Scientist: Our target is diphthamide biosynthesis protein 3 from a flowering plant, and the binder is a nanobody.

The target sequence is: MQGNYLASKNLKSARDQMSYDDVEIEDMEWNEKLQAFTYPCPCGDLFQITKKELRLGEEIARCPSCSLYITVIYNTEDFADSNRKNKNIEPPKRQPVAVT

The starting nanobody is: QVQLVESGGGLVQPGGSLRLSCAASGFTLSSYAMTWVRQAPGKGPEWIAVINKGGRIFRTDSTKGRFTISRDNAKNTLYLQMTSLKPEDTALYYCAKHLRGKGAGFYRGPGTQVTVSS

In silico complex, binder last:
């Protein structure tokens, strides 16, 4: 079963090796004008991930000047749109909600 | 104390080769993504090559594969092997690592000058 076999160790190791670096969002700087968290890029520009992107669950902060990118480590719940979670949106007719 | 010291630069003719070294002390190289960066007069910094913590290598397209980053963990030293050097490669070359924590920037060495000219 995937859950047992892939216990967190393998997933973390693969993610740690994919990007330039893995960066905790707490180590990034908030930029009010960009509405984005920023982190220094070796090219002299800034990796950026916007608050909108974080709300959508995006994890990649890209540099606008070069091809490098970082993986941003954060709790997705910290930026999730609580209105989407709390909205009384009726499901489509094809997805009834089962209560357990 | 964290320290990065670059060496191996110099004057070289077009088509030549150089190997740059970056000796690190005060931290373990393999625990950080390490970058070679160059800066030519009148231009901004340009990253050349990266080796991340997992050993994955990233290269800039502008050098067209002529430059190869590597590290020797036993010597705690980063290398840049440069081949087929061109006058446009003339720049100050330095290695860099990210600082950790809030307000993180780069720590970098003083650099080593590479001059490609006949």
């Amino acid at each position: 079963m995937q859950g047992n076999y892939l216990a967190s160790k393998n997933l973390k190791s693969a993610r740690d090796q994919m990007s330039y670096d893995d960066v905790e969002i707490e180590d990034m700087e908030w930029n009010e004008k960009l509405q984005a968290f920023t982190y220094p890029c070796p090219c002299g520009d800034l990796f950026q991930i916007t608050k909108k992107e974080l709300r959508l669950g995006e994890e990649i902060a890209r540099c606008p000047s070069c091809s490098l990118y970082i993986t941003v480590i954060y709790n997705t719940e910290d930026f999730a749109d609580s209105n989407r979670k709390n909205k009384n949106i009726e499901p489509p007719k094809r997805q009834p909600v089962a209560v357990t | 104390q964290v320290q990065l010291v670059e060496s191996g630069g110099g004057l070289v003719q077009p088509g030549g080769s150089l190997r740059l070294s970056c000796a690190a002390s005060g931290f373990t190289l393999s625990s950080y993504a390490m970058t070679w960066v160059r800066q030519a007069p009148g231009k901004g910094p340009e990253w050349i090559a990266v080796i991340n913590k997992g050993g994955r290598i990233f290269r800039t397209d502008s050098t067209k594969g002529r430059f190869t980053i590597s590290r020797d963990n036993a010597k705690n030293t980063l290398y840049l092997q440069m081949t087929s050097l061109k006058p446009e490669d003339t720049a100050l070359y330095y290695c860099a690592k990210h600082l950790r924590g809030k307000g993180a920037g780069f720590y970098r060495g003083p650099g080593t000058q590479v001059t490609v000219s006949s």

Where do they meet?

Colleague: All structures and binding outcomes here are computed predictions, not measurements. The site includes the target's Q17 to D21, its acidic E26, D27 and E29, and a largely nonpolar patch of Y39 to C43 with L68. Numbering is sequential along each chain and follows no antibody scheme.

Scientist: In the first trial, are R56Y and H98N likely to reinforce the interaction?

Colleague: Yes, it is predicted to strengthen, and this becomes the baseline, our running best. In CDR2, Y56 rests against target M18, which arginine only grazes. In CDR3, N98 trades histidine's contacts with target Y20, Y39 and P40 for a hydrogen bond to D21. The binder's L99 backbone gains a hydrogen bond to target Y39, while its T35 loses packing against target P42. Neither mutation can take sole credit.

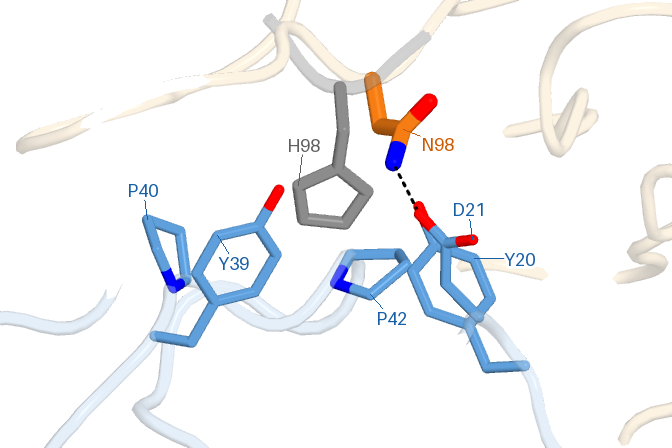
H98N near target Y20, D21, Y39, P40 and P42, with the old side chain gray, the new one orange and target residues blue. Dashes in these pictures mark polar contacts in a single prediction; the discussion ignores those that don't recur across predictions.

Scientist: How's binding affected by Y56M with R100H?

Colleague: Negatively, in the prediction. The binder gives up the ring against target M18 and a CDR3 arginine lying near target D21 and Y39. Either could matter, but the variant has no reliable pose to inspect.

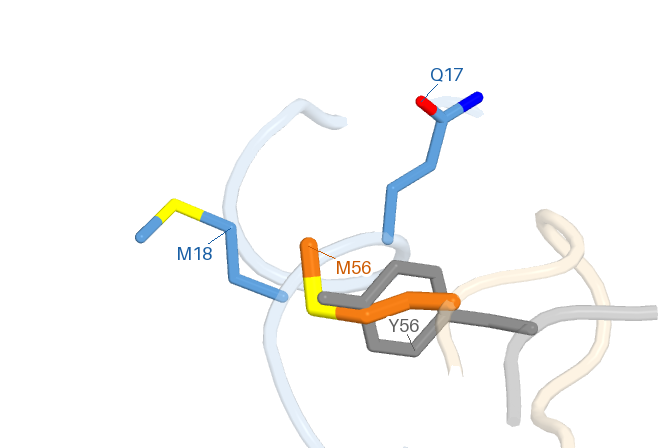
Y56M beside target Q17 and M18.

Scientist: Does Y56I with G101Y gain or lose affinity against the baseline?

Colleague: It loses predicted affinity. I56 only brushes target Q17, without tyrosine's packing on M18, and Y101 in CDR3 hardly reaches target D27. A new contact between binder A33 and target D21 apparently doesn't compensate.

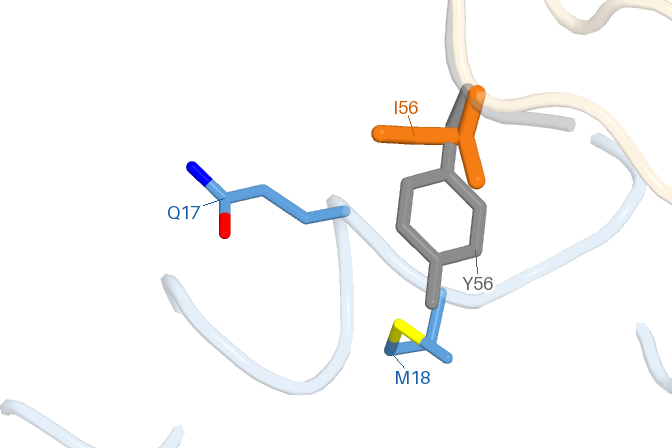
Y56I beside target Q17 and M18.

Scientist: Does the variant with Y56E and G105E retain less affinity?

Colleague: Yes, far less is predicted, and its placement is uncertain. Y56 loses its ring, while G105 in CDR3 has no steady contact to lose. Adding two negative charges near an acidic site may be unfavorable.

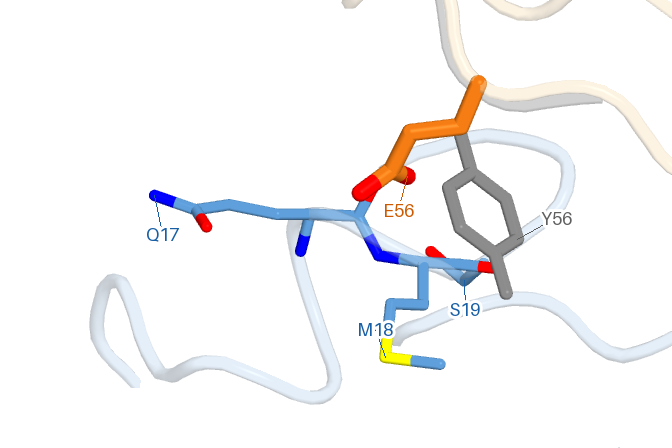
Y56E laid onto the baseline pose, near target Q17, M18 and S19.

Scientist: Would V50M bind less well than the baseline?

Colleague: Yes, much less well, as modelled. This CDR2 valine sits against target Y20. No dependable pose emerges with methionine, whose longer side chain may not fit there.

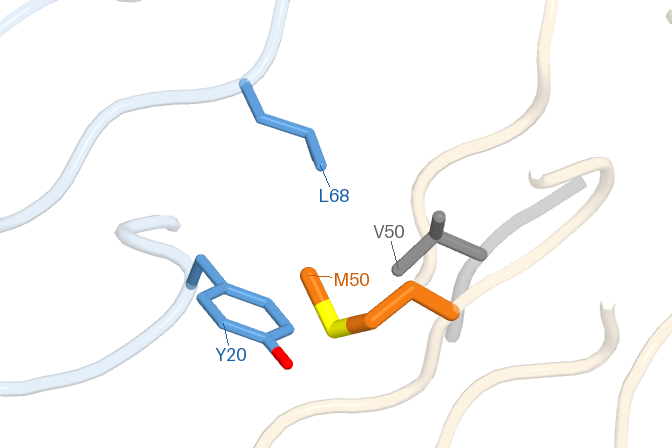
V50M beside target Y20 and L68.

Scientist: Evaluate how A33L with K102H affects the binder.

Colleague: It is expected to underperform the baseline badly. A33 in CDR1 contacts target Y20, and K102 in CDR3 contacts target D27. Leucine could crowd the ring, and histidine gives up most of the positive charge near the acid, but without a trustworthy pose both are inferences.

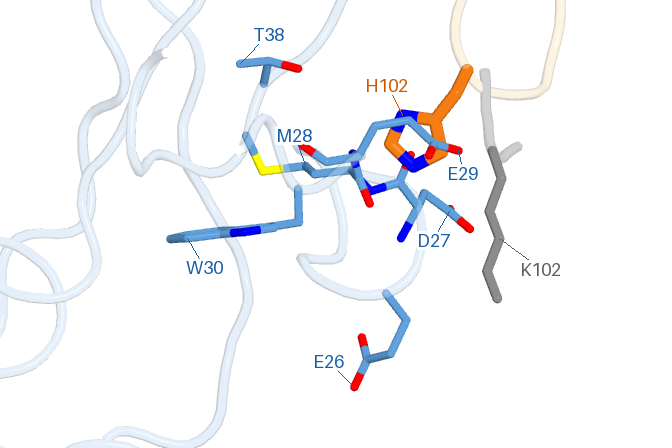
K102H laid onto the baseline pose, near target E26 to W30 and T38.

Scientist: Are V50P, F58Y and G105S together likely to reinforce the interaction?

Colleague: No, they are predicted to undermine it. Binder V50 and F58, both in CDR2, touch target Y20, and F58 also meets target M18, S19 and L68. Proline might distort the backbone, or the added hydroxyls might fit poorly. The new contacts are unresolved.

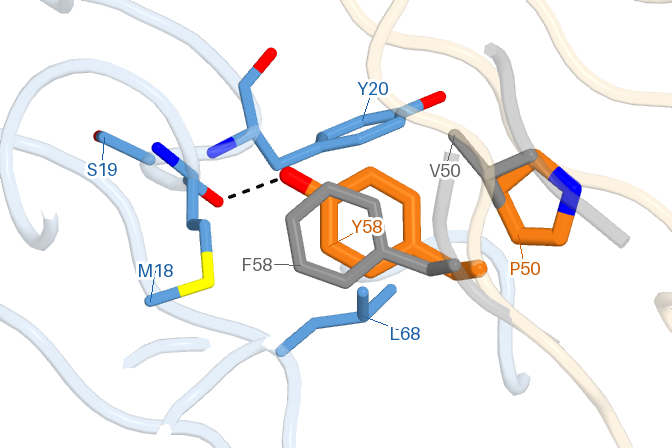
F58Y and V50P near target M18, S19, Y20 and L68.

Scientist: How's binding affected by T35L?

Colleague: Positively, by prediction, so it joins the baseline. The CDR1 threonine only skims target Y20 and P42, whereas leucine packs against P42. Its longer nonpolar side chain plausibly suits the proline ring.

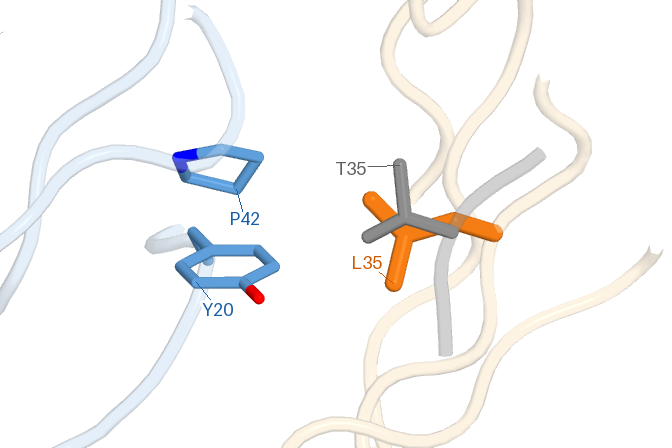
T35L beside target Y20 and P42.

Scientist: Explain whether N52F with Y56F gains or loses affinity.

Colleague: It loses a great deal of predicted affinity and has no clear pose. N52 in CDR2 hydrogen-bonds to the target backbone at Q17 and S19, which phenylalanine's side chain cannot do. That seems more disruptive than removing Y56's hydroxyl, though this trial doesn't separate them.

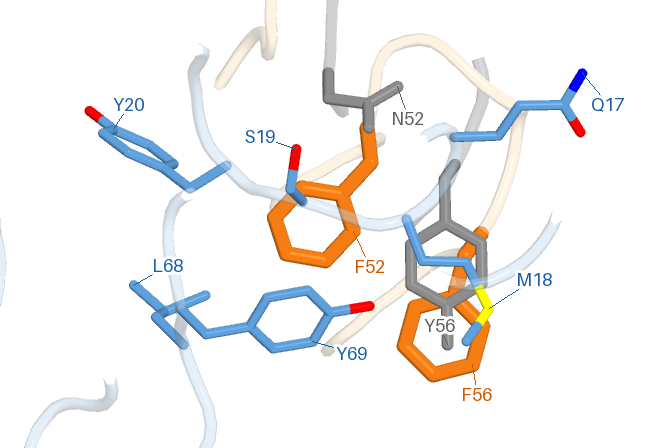
N52F and Y56F near target Q17 to Y20, L68 and Y69.

Scientist: Does the variant with N52Y, Y56V and F106I retain less affinity?

Colleague: Yes, far less, as computed. It removes the N52 amide, the Y56 ring against target M18, and the ring of CDR3's F106 against target P42. Any of these could contribute, and the replacements can't be placed reliably.

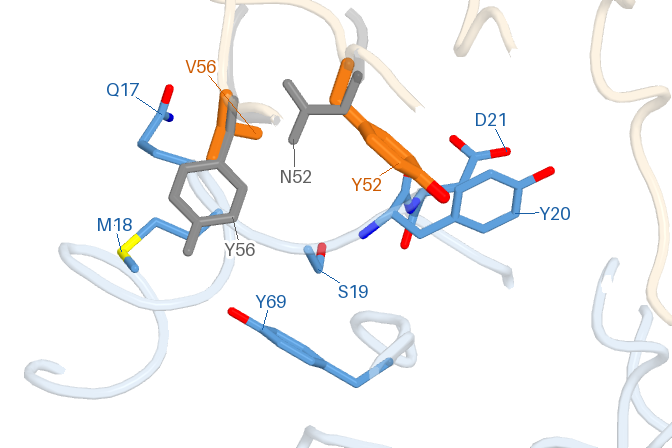
N52Y and Y56V laid onto the baseline pose, near target Q17 to D21 and Y69.

Scientist: Would N52A alone bind less well?

Colleague: Yes, predicted binding is far weaker, again without a settled pose. Alanine is small, so excess bulk can't explain every loss at this position. All three replacements lack the amide that bonds to the target backbone, making that the likeliest common cause.

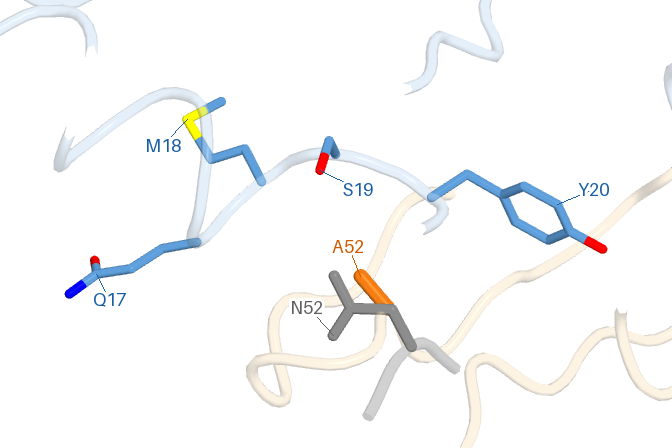
N52A beside target Q17, M18, S19 and Y20.

Scientist: How does the combination of A33P, L35T and L99V compare with the baseline?

Colleague: It is predicted to outperform it, and all three mutations carry forward. P33 keeps alanine's contact with target Y20 and adds D21. The restored T35 now packs against target P42, and V99, like leucine, only grazes target Y39. Binder N98 exchanges its bond to target D21 for one to the P40 backbone and leans on Y39, while binder F58 gains target M18. The loops may be seated better, but no single mutation is isolated.

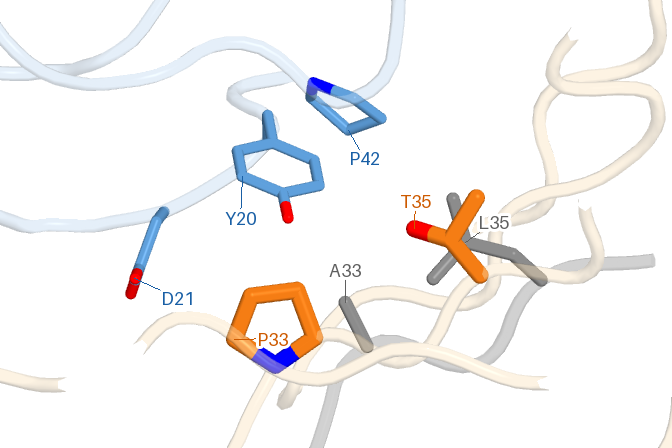
A33P and L35T near target Y20, D21 and P42.

Scientist: Is G105A likely to reinforce the interaction?

Colleague: No, it is expected to weaken it. Alanine presses against target P40, which glycine scarcely meets, but binder N98 loses its packing with target Y20 and Y39 and its bond to the P40 backbone. The extra methyl may nudge CDR3 out of place.

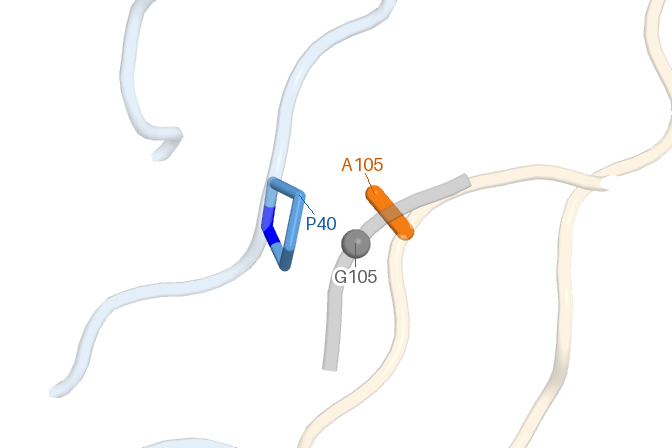
G105A beside target P40.

Scientist: How's binding affected by N98D?

Colleague: Negatively, as modelled. Aspartate hydrogen-bonds to target Y39 but lacks asparagine's bonds to Y20 and the P40 backbone, and it puts a negative charge near target D21. Repulsion and the missing hydrogen bond donor probably outweigh two gains: binder V50 reaches target L68, and binder K53 forms a salt bridge with target D21.

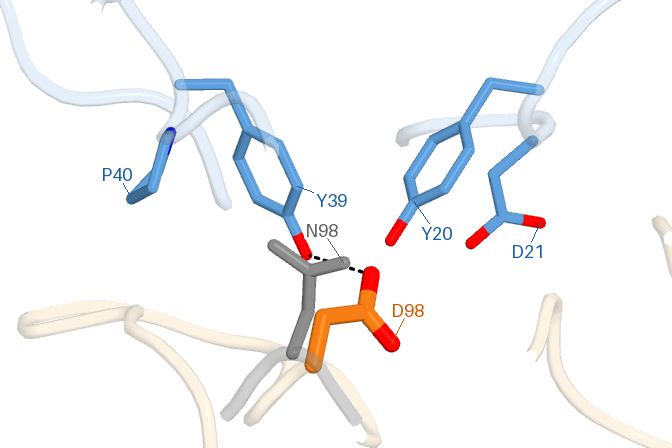
N98D near target Y20, D21, Y39 and P40.

Scientist: Does P33A with N98H gain or lose affinity?

Colleague: Predicted affinity drops sharply with these two starting residues restored. A33 loses the contact with target D21. H98 bonds to target Y20 and Y39 but not to the P40 backbone, while binder V50 gains target L68. These modest changes don't fully explain so large a drop.

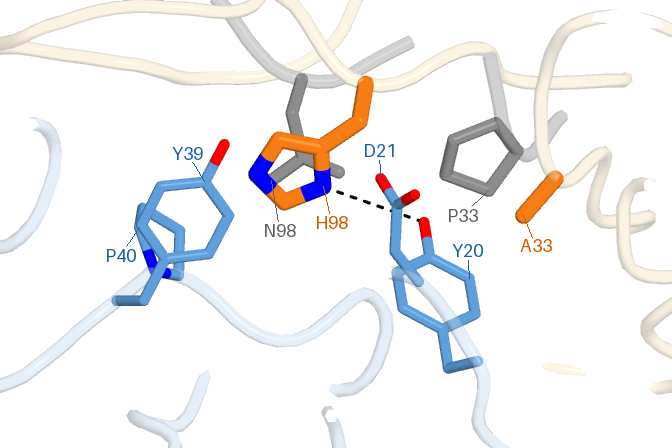
N98H and P33A near target Y20, D21, Y39 and P40.

Scientist: Does P33L with K102F retain less affinity than the baseline?

Colleague: Yes, much less is expected, and no convincing pose appears. Binder P33 fits against target Y20 and D21, while binder K102 lies loosely along target E26 to E29. Both trials with leucine at 33 also remove this lysine, so crowding and lost charge attraction can't be told apart.

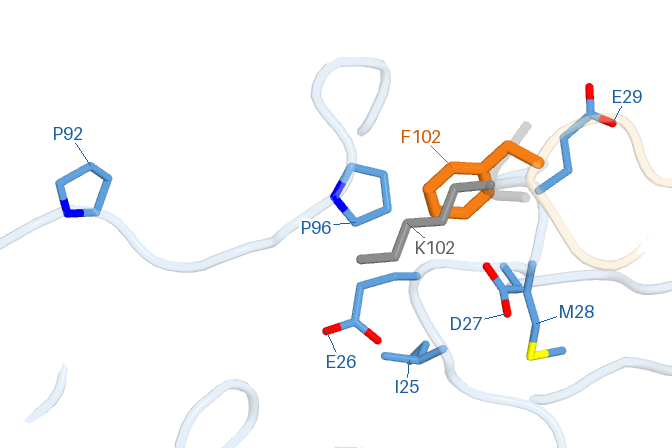
K102F near target I25 to E29, P92 and P96.

Scientist: Would F106L bind less well?

Colleague: Yes, according to the prediction. Phenylalanine spans target P40, C41 and P42, whereas leucine reaches only P42. The broad ring seems to cover this patch better.

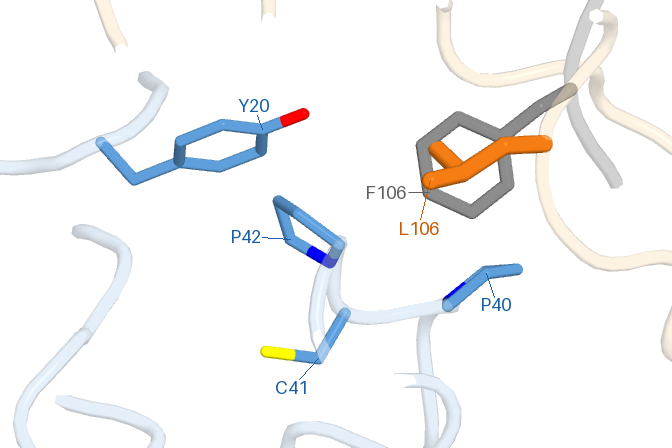
F106L near target Y20, P40, C41 and P42.

Scientist: Which design is best overall?

Colleague: The one carrying A33P, R56Y, H98N and L99V. Its predicted binding is far better than the starting design's, with moderate confidence in the interface.

Its sequence is: QVQLVESGGGLVQPGGSLRLSCAASGFTLSSYPMTWVRQAPGKGPEWIAVINKGGYIFRTDSTKGRFTISRDNAKNTLYLQMTSLKPEDTALYYCAKNVRGKGAGFYRGPGTQVTVSS

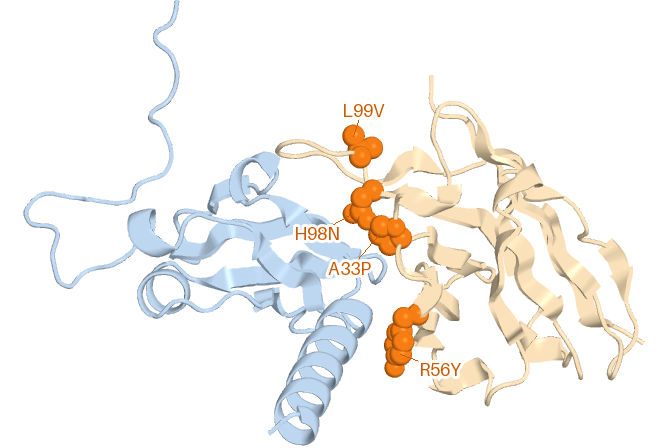
The final complex, with the target pale blue, the binder pale orange and side chains that differ from the start as orange spheres.

Scientist: So what does this target want from a binder?

Colleague: The predictions favor asparagines at binder positions 52 and 98, bonding to the target backbone at Q17 and S19, and at P40, respectively. They favor compact side chains, P33 and V50, against target Y20. Aromatic rings cover the nonpolar surfaces: binder Y56 on target M18, F58 on M18, Y20 and L68, and F106 on P40 to P42. The binder's framework W47 also covers target P42, C43 and L68, though it is never varied.

Either threonine or leucine at binder position 35 can meet target P42, depending on the accompanying residues. Positive charge in CDR3 looks worth keeping, since R100 ends up in a salt bridge with target D21, although neither it nor K102 is changed alone. On the binder, the predictions argue against removing the amide at 52, lengthening 50, shrinking 106, adding a side chain at G105, or placing an acid near the target's D21.